# Mutations in a minibinder against a Brassica S-protein homolog

Target, a Brassica S-protein homolog: MNNYIVFLFVIAMCSRLSEAWVPENCPNRIMITNQLGGGKVLGYKCSNWLRREWHGSLRTFNQNKSWEFTDVIKIGKRTRYECDLWFGARKEFHFDELEIYRAASNPRCNQIRQWAARPDGIWFRKDHDKPLGHVLPWKKR

Starting minibinder: GGGEESEEEKEEIYRKVAEEAMEMVAVAVSSSASSAEKRAIFIEILQDVYDIDDENEIRRVEAFAQ

A model of the two together, with the target as the first chain:
């Protein structure tokens, strides 16, 4: 009887500790999404804090480009992603040097940040349980 | 040290954040909104979009918006 009670207590403790433990690998994700419609193509040129570059276009509605990473918060090496976004001939509608992500003073965990290009501007949400909100206009050439 | 940005690097970050947040305010509220309303929205943007919630940090970003 006493041994059985101790056994149940140990199982309960192990389960609680296992479930409460936050994994060291705690990635975040950012997305840029084409929501322009009308067959419009979203161009992008993005870079990160390590000087890696991504160039391309999102040609269909809801096509996206995404990145997944764990935050780095060391001086001069802080996780940061920046994009130029555009559509239209000769980049008629554009927004340059948009910081789509910058690590905070404390590392984030499992955060998702979505930026969507729509005809009226750039829309954003943090957390997928909320609707996108219009946050920035397009600049016009 | 070496684990944190220099004061010059922080100020450049705060300047860029302030510029972007001011553009977001212009989308979120009427141009006829009061200065107090615009400031309240600016602070909400710093907290929600940029995760800046320390009062001293907010004050420093705000200084670039003046």
């Amino acid at each position: 009887m006493n041994n059985y009670i101790v056994f149940l207590f140990v199982i309960a403790m192990c389960s609680r500790l296992s479930e409460a433990w936050v994994p060291e690998n705690c990635p975040n994700r950012i997305m840029i999404t084409n929501q322009l419609g009308g067959g419009k193509v979203l161009g992008y040129k993005c870079s990160n804090w390590l000087r890696r570059e991504w160039h391309g276009s999102l040609r269909t509605f809801n096509q996206n480009k995404s990145w997944e990473f764990t935050d780095v918060i060391k001086i001069g090496k802080r996780t940061r992603y920046e994009c130029d976004l555009w559509f239209g001939a000769r980049k008629e509608f554009h927004f340059d040097e948009l910081e789509i992500y910058r690590a905070a003073s404390n590392p984030r965990c499992n955060q998702i940040r979505q930026w969507a290009a729509r005809p009226d501007g750039i829309w954003f949400r943090k957390d997928h349980d909320k609707p996108l909100g219009h946050v920035l206009p397009w600049k016009k050439r | 040290g070496g684990g944190e940005e220099s004061e010059e690097e922080k100020e450049e970050i705060y300047r860029k954040v302030a510029e972007e947040a001011m553009e977001m305010v212009a989308v979120a509220v009427s141009s006829s909104a009061s200065s107090a309303e615009k400031r309240a929205i600016f602070i909400e943007i710093l907290q929600d979009v940029y995760d800046i919630d320390d009062e001293n940090e907010i004050r420093r970003v705000e200084a670039f918006a003046q």

All structures here are predictions, and every binding outcome is computed from their interfaces rather than measured.

## 1. E4D

E4D leaves predicted binding about the same as in the starting design. In helix 1, binder E4 only grazes target I75, whereas the shorter aspartate packs against it, to no evident benefit. The starting sequence remains the working design.

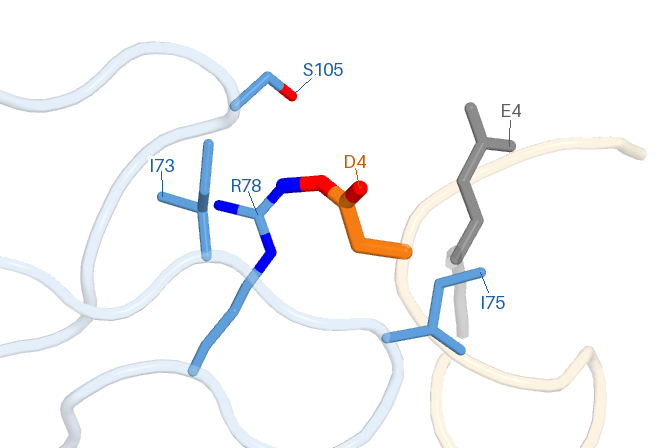
E4D, with the old side chain in gray, the new one in orange and target I73, I75, R78 and S105 in blue. In every panel, a dashed line is a polar contact in that particular model; the description keeps to bonds found in a majority of the models.

## 2. G3E+M24V

G3E+M24V scores below the working design. In helix 1, binder G3 brushes target I73, K74 and I75, while binder M24 rests on target V135 and L136. The candidate cannot be placed reliably. Valine may be too short for that hydrophobic patch, although either mutation could be responsible.

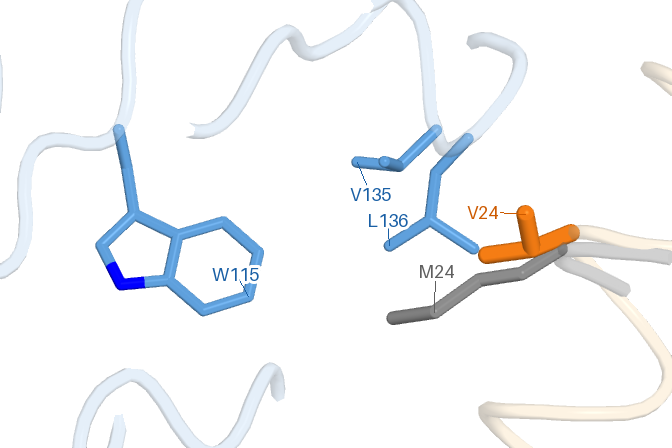
M24V, overlaid on the working design's pose, with target W115, V135 and L136.

## 3. E4N+S6G

E4N+S6G is predicted to be harmless, but is not kept. Both helix 1 positions initially skim target I75, and only position 6 still does afterward. Binder E9 gains a hydrogen bond to the target G76 backbone while binder E5 loses its packing and salt bridge with target R78, changes that may offset each other.

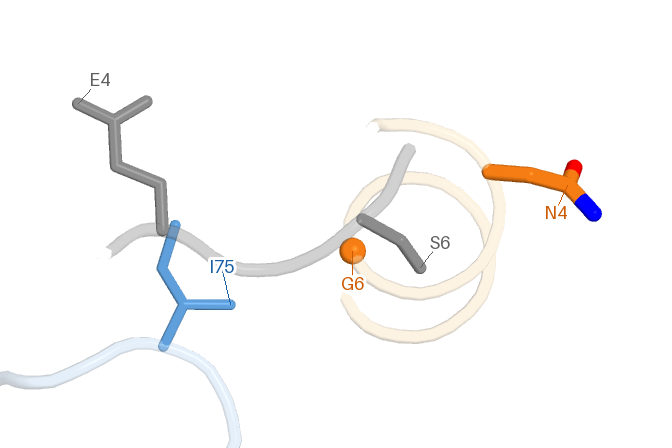
E4N+S6G with target I75.

## 4. E4N+Y50D

Predicted binding is weaker with E4N+Y50D. Binder Y50, in helix 2, originally makes only marginal contact with target R108, and the new contacts are uncertain. Because E4N is tolerated in candidate 3, suspicion falls on exchanging the aromatic ring for a short acid, which generally suits helices poorly.

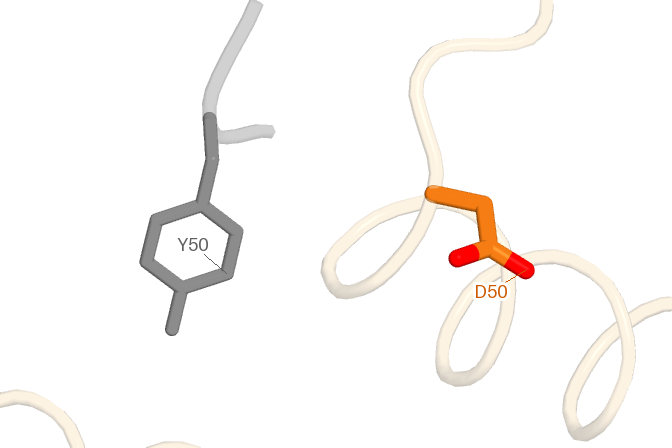
Y50D, overlaid on the working design's pose, with no target residue near enough to draw.

## 5. E4M+V49H

E4M+V49H is inferior by the score. Binder E4 is peripheral, but V49 in helix 2 packs against target F124 and hydrogen-bonds through its backbone to target R113. No dependable pose emerges; a larger, polar histidine plausibly fits this hydrophobic site poorly, though its effect is not isolated.

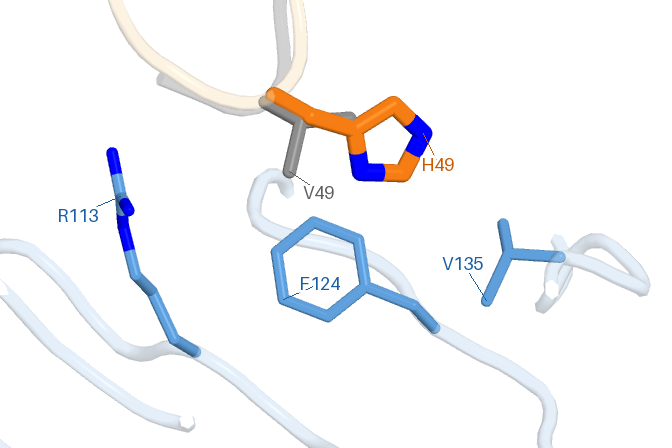
V49H with target R113, F124 and V135.

## 6. V27T+D51S

The V27T+D51S candidate is predicted to bind worse. Binder V27 in helix 1 lies against target H134 through P137, and loop residue D51 forms salt bridges with target R108, R113 and K126. The new arrangement is unresolved. Threonine may be too polar for the first site, or serine too short for the second.

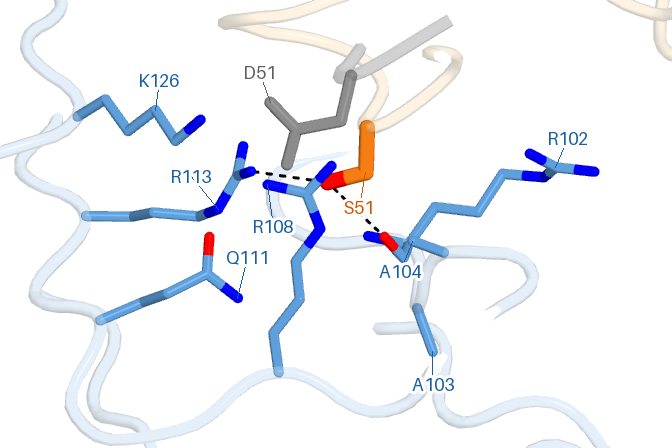
D51S with nearby target residues, including R108, R113 and K126.

## 7. E5Q

E5Q is predicted to be harmful. Binder E5 in helix 1 packs against target I75 and R78 and pairs with the arginine's charge. Neutral glutamine cannot form that salt bridge, but candidate 3 loses it without penalty, so with no reliable new pose the explanation remains incomplete.

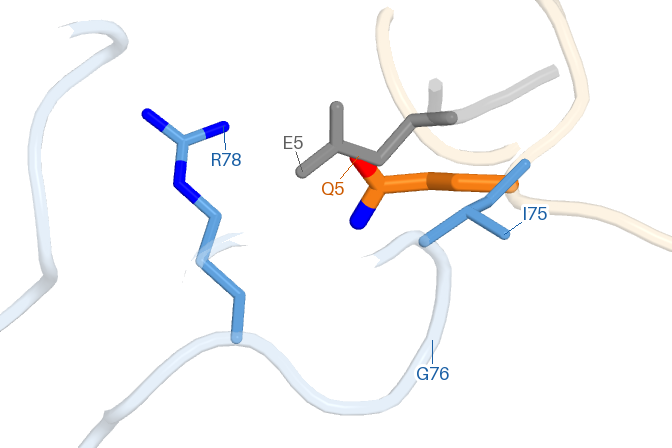
E5Q, overlaid on the working design's pose, with target I75, G76 and R78.

## 8. E5K+E23R

E5K+E23R scores below the working design. These helix 1 glutamates form salt bridges with target R78 and K139, respectively. The candidate's placement is uncertain, but reversing both charges probably replaces attraction with repulsion at one or both sites.

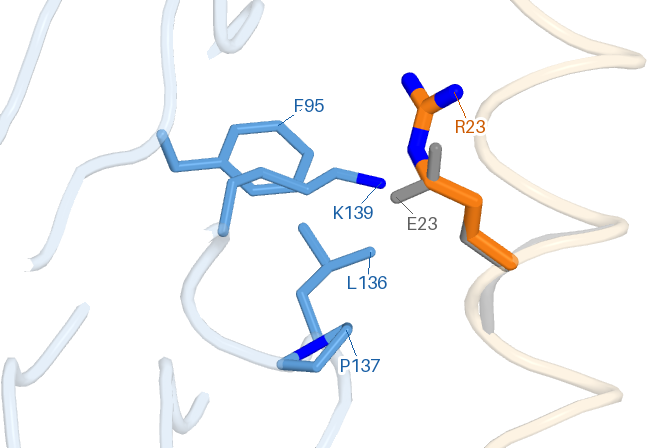
E23R, overlaid on the working design's pose, with target F95, L136, P137 and K139.

## 9. E4L

E4L scores about level with the working design and is not adopted. Where glutamate grazes target I75, binder L4 packs against target I73 and K74 and forms a backbone-to-backbone hydrogen bond with target G76. Extra contact at this end of the helix appears to add little.

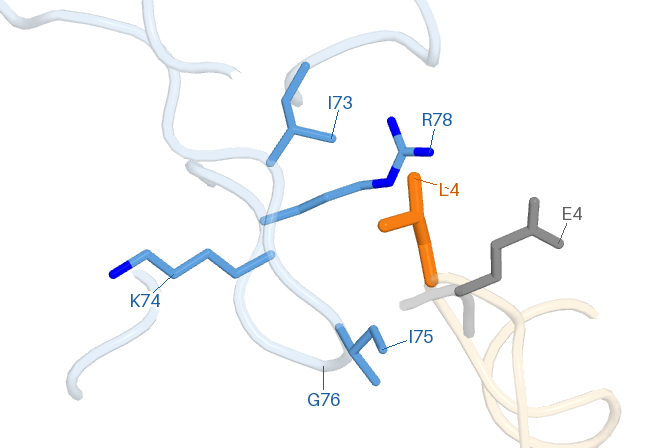
E4L with target I73 through G76 and R78.

## 10. E23Y+Y50Q

With E23Y+Y50Q, predicted binding is weaker. Binder E23 originally contacts target F95 and K139, and binder Y50 lightly touches target R108. Neither replacement can be located with confidence. A rigid ring may fit poorly at position 23, or the ring lost at position 50 may matter.

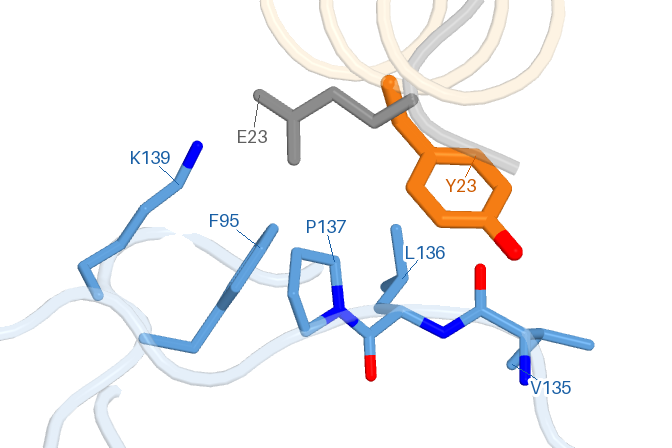
E23Y, overlaid on the working design's pose, with target residues including F95, P137 and K139.

## 11. E20R+E23R

E20R+E23R is predicted to bind worse. Binder E20 in helix 1 hydrogen-bonds to the backbone of target E99, despite sitting near its negative charge. The new contacts are unknown; arginine might be too bulky there, or might repel target K139 from binder position 23.

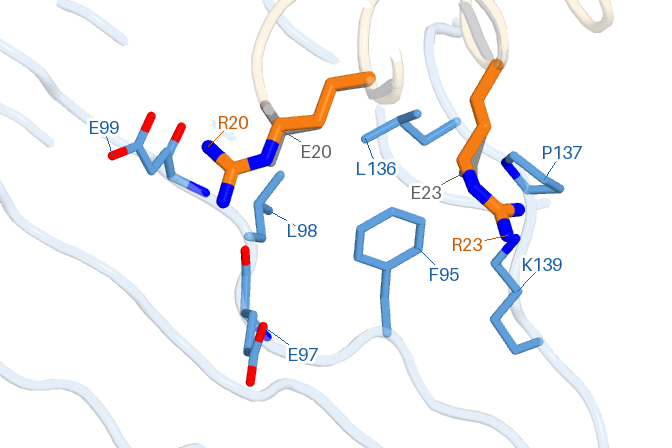
E20R+E23R, overlaid on the working design's pose, with target residues including F95, E99 and K139.

## 12. E23M+D51N

E23M+D51N scores far above the working design and replaces it. Binder M23 keeps the packing against target F95 but gives up the salt bridge to target K139. Binder N51 trades its salt bridges for hydrogen bonds to target R108, R113 and the R102 backbone, and packs against target A104.

The pose also shifts. Binder I13 moves from target R102 to R80, binder K16 settles against target E97 near the like charge of target R80, and binder E5 leaves target R78. Flexible, nonpolar methionine may suit the aromatic surface, and asparagine can donate as well as accept hydrogen bonds, but neither mutation can be credited alone.

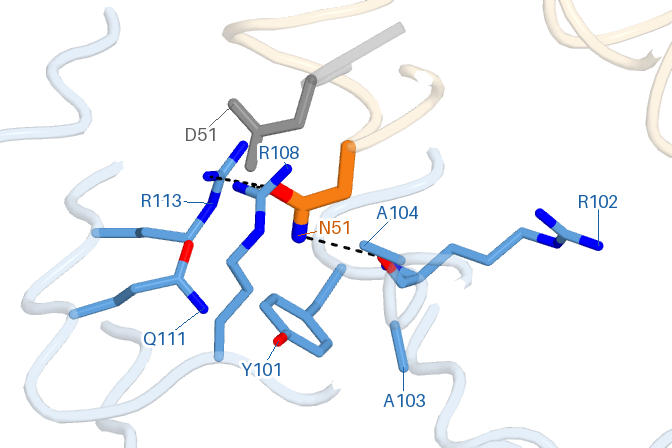
D51N with target residues including R102, A104, R108 and R113.

## 13. Y14E+V27A

Y14E+V27A is far inferior by the score. In helix 1, binder Y14 just reaches target R102, while binder V27 covers target H134, V135 and L136. The candidate has no trustworthy pose. Alanine probably leaves that patch underfilled, although losing the tyrosine may contribute.

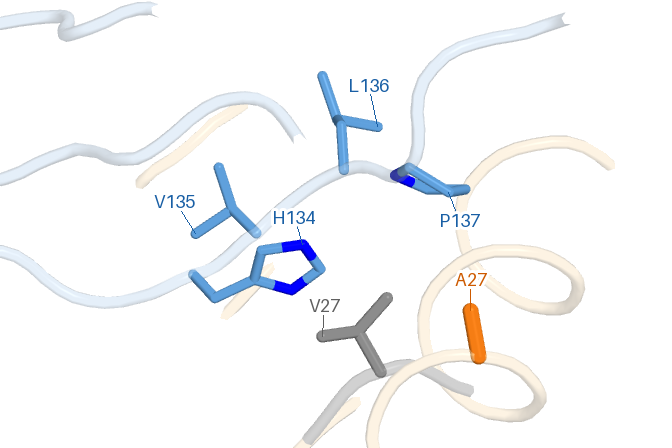
V27A with target H134, V135, L136 and P137.

## 14. E4D

On the current working design, E4D is predicted to be helpful and is carried forward. Binder E4 shares a backbone hydrogen bond with target G76, whereas D4 only brushes target I75 and K77. These contacts do not explain the gain. The contrast with candidate 1 suggests that the effect depends on the surrounding sequence or the shifted pose.

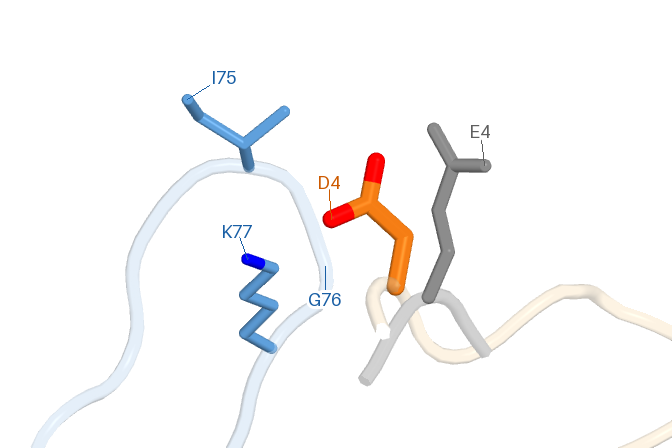
E4D with target I75, G76 and K77.

## 15. E20Q+I52M

Predicted binding is stronger with E20Q+I52M, and both mutations join the working design. Binder Q20 retains packing against target F95 and L98 and the hydrogen bond to the target E99 backbone, and adds another to the target E97 backbone. Binder K16 switches its salt bridge from target E99 to E97, while binder V17 and M23 gain packing against target E99 and P137, respectively.

A neutral amide plausibly suits this acidic stretch better than glutamate. Binder loop position 52 has no consistent target contact before or after, but an indirect contribution cannot be excluded.

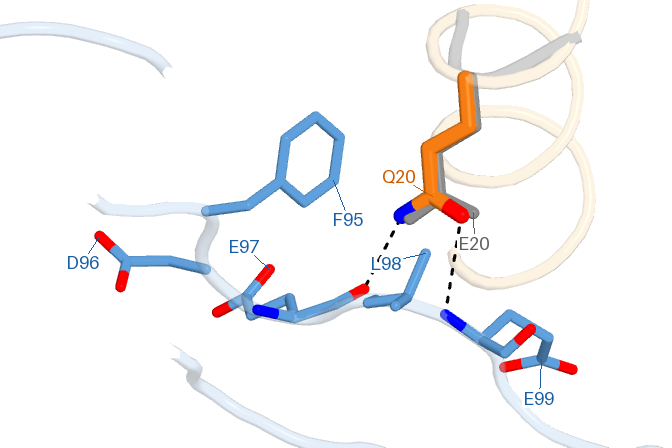
E20Q with target F95 through E99.

## 16. E57M

E57M scores below the working design. Binder E57 in helix 3 forms salt bridges with target R78 and R102, whereas methionine merely skims those residues and target S105. Binder N51 also exchanges a hydrogen bond to target Y101 for one to target R113. The lost charge pairing is the likeliest cause.

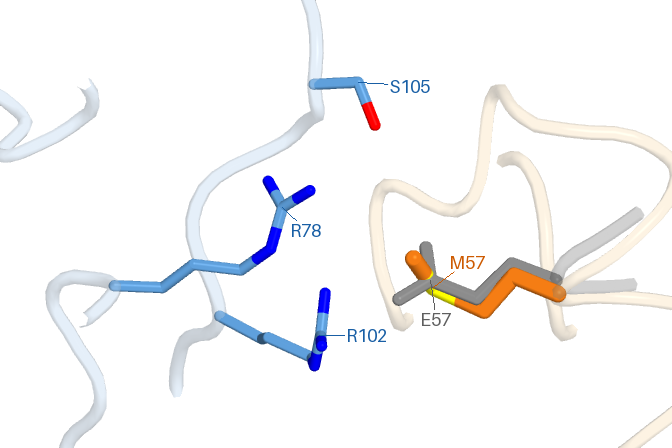
E57M with target R78, R102 and S105.

## 17. V29L

V29L makes little difference to predicted binding and is not retained. Neither side chain at this binder loop position maintains contact with the target, consistent with a neutral result.

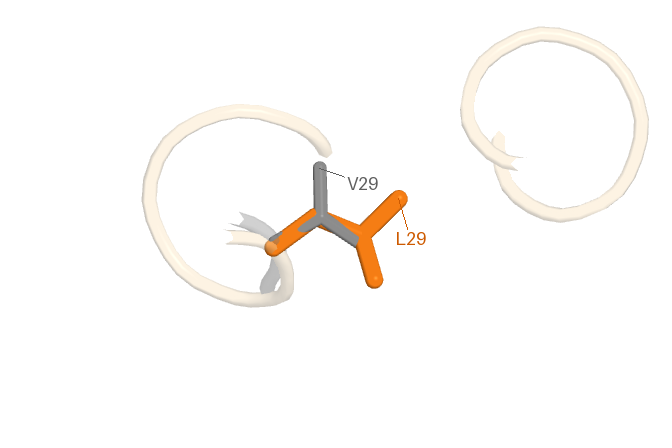
V29L, with no target residue near enough to draw.

## Final design and the target's preferences

The best design, candidate 15, carries E4D+E20Q+E23M+D51N+I52M and is predicted to bind far better than the start, with a confidently modelled interface.

Final sequence: GGGDESEEEKEEIYRKVAEQAMMMVAVAVSSSASSAEKRAIFIEILQDVYNMDDENEIRRVEAFAQ

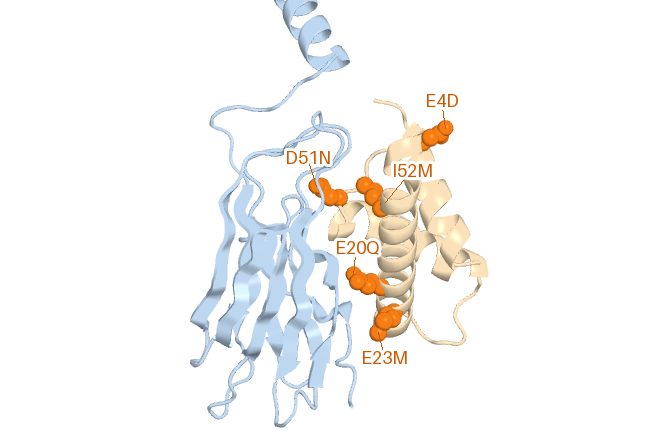
The final complex, with the target in pale blue, the binder in pale orange and the mutated side chains as orange spheres.

The predictions favor a hydrophobic center, with binder M23, M24, V27 and V49 covering target F95, W115, F124 and H134 through P137. Beside it they favor neutral amides that reach the target backbone: binder Q20 at target E97 and E99, and binder N51 at target R102. Both preferences rest on paired mutations.

Complementary charges complete the modelled interface. Binder E57 pairs with target R78 and R102, and a single mutation supports keeping that acid. Binder E9, D48 and D53 pair with target K77, K126 and R108, respectively, and binder K16 with target E82 and E97, although these positions are untested.

The predictions disfavor candidates that shrink binder M24 or V27, make V27 or V49 polar, replace Y50 with aspartate or glutamine, or carry arginine at position 20, arginine or tyrosine at 23, or serine at 51. They are more permissive at binder positions 4 and 29, and added contact alone does not ensure stronger predicted binding.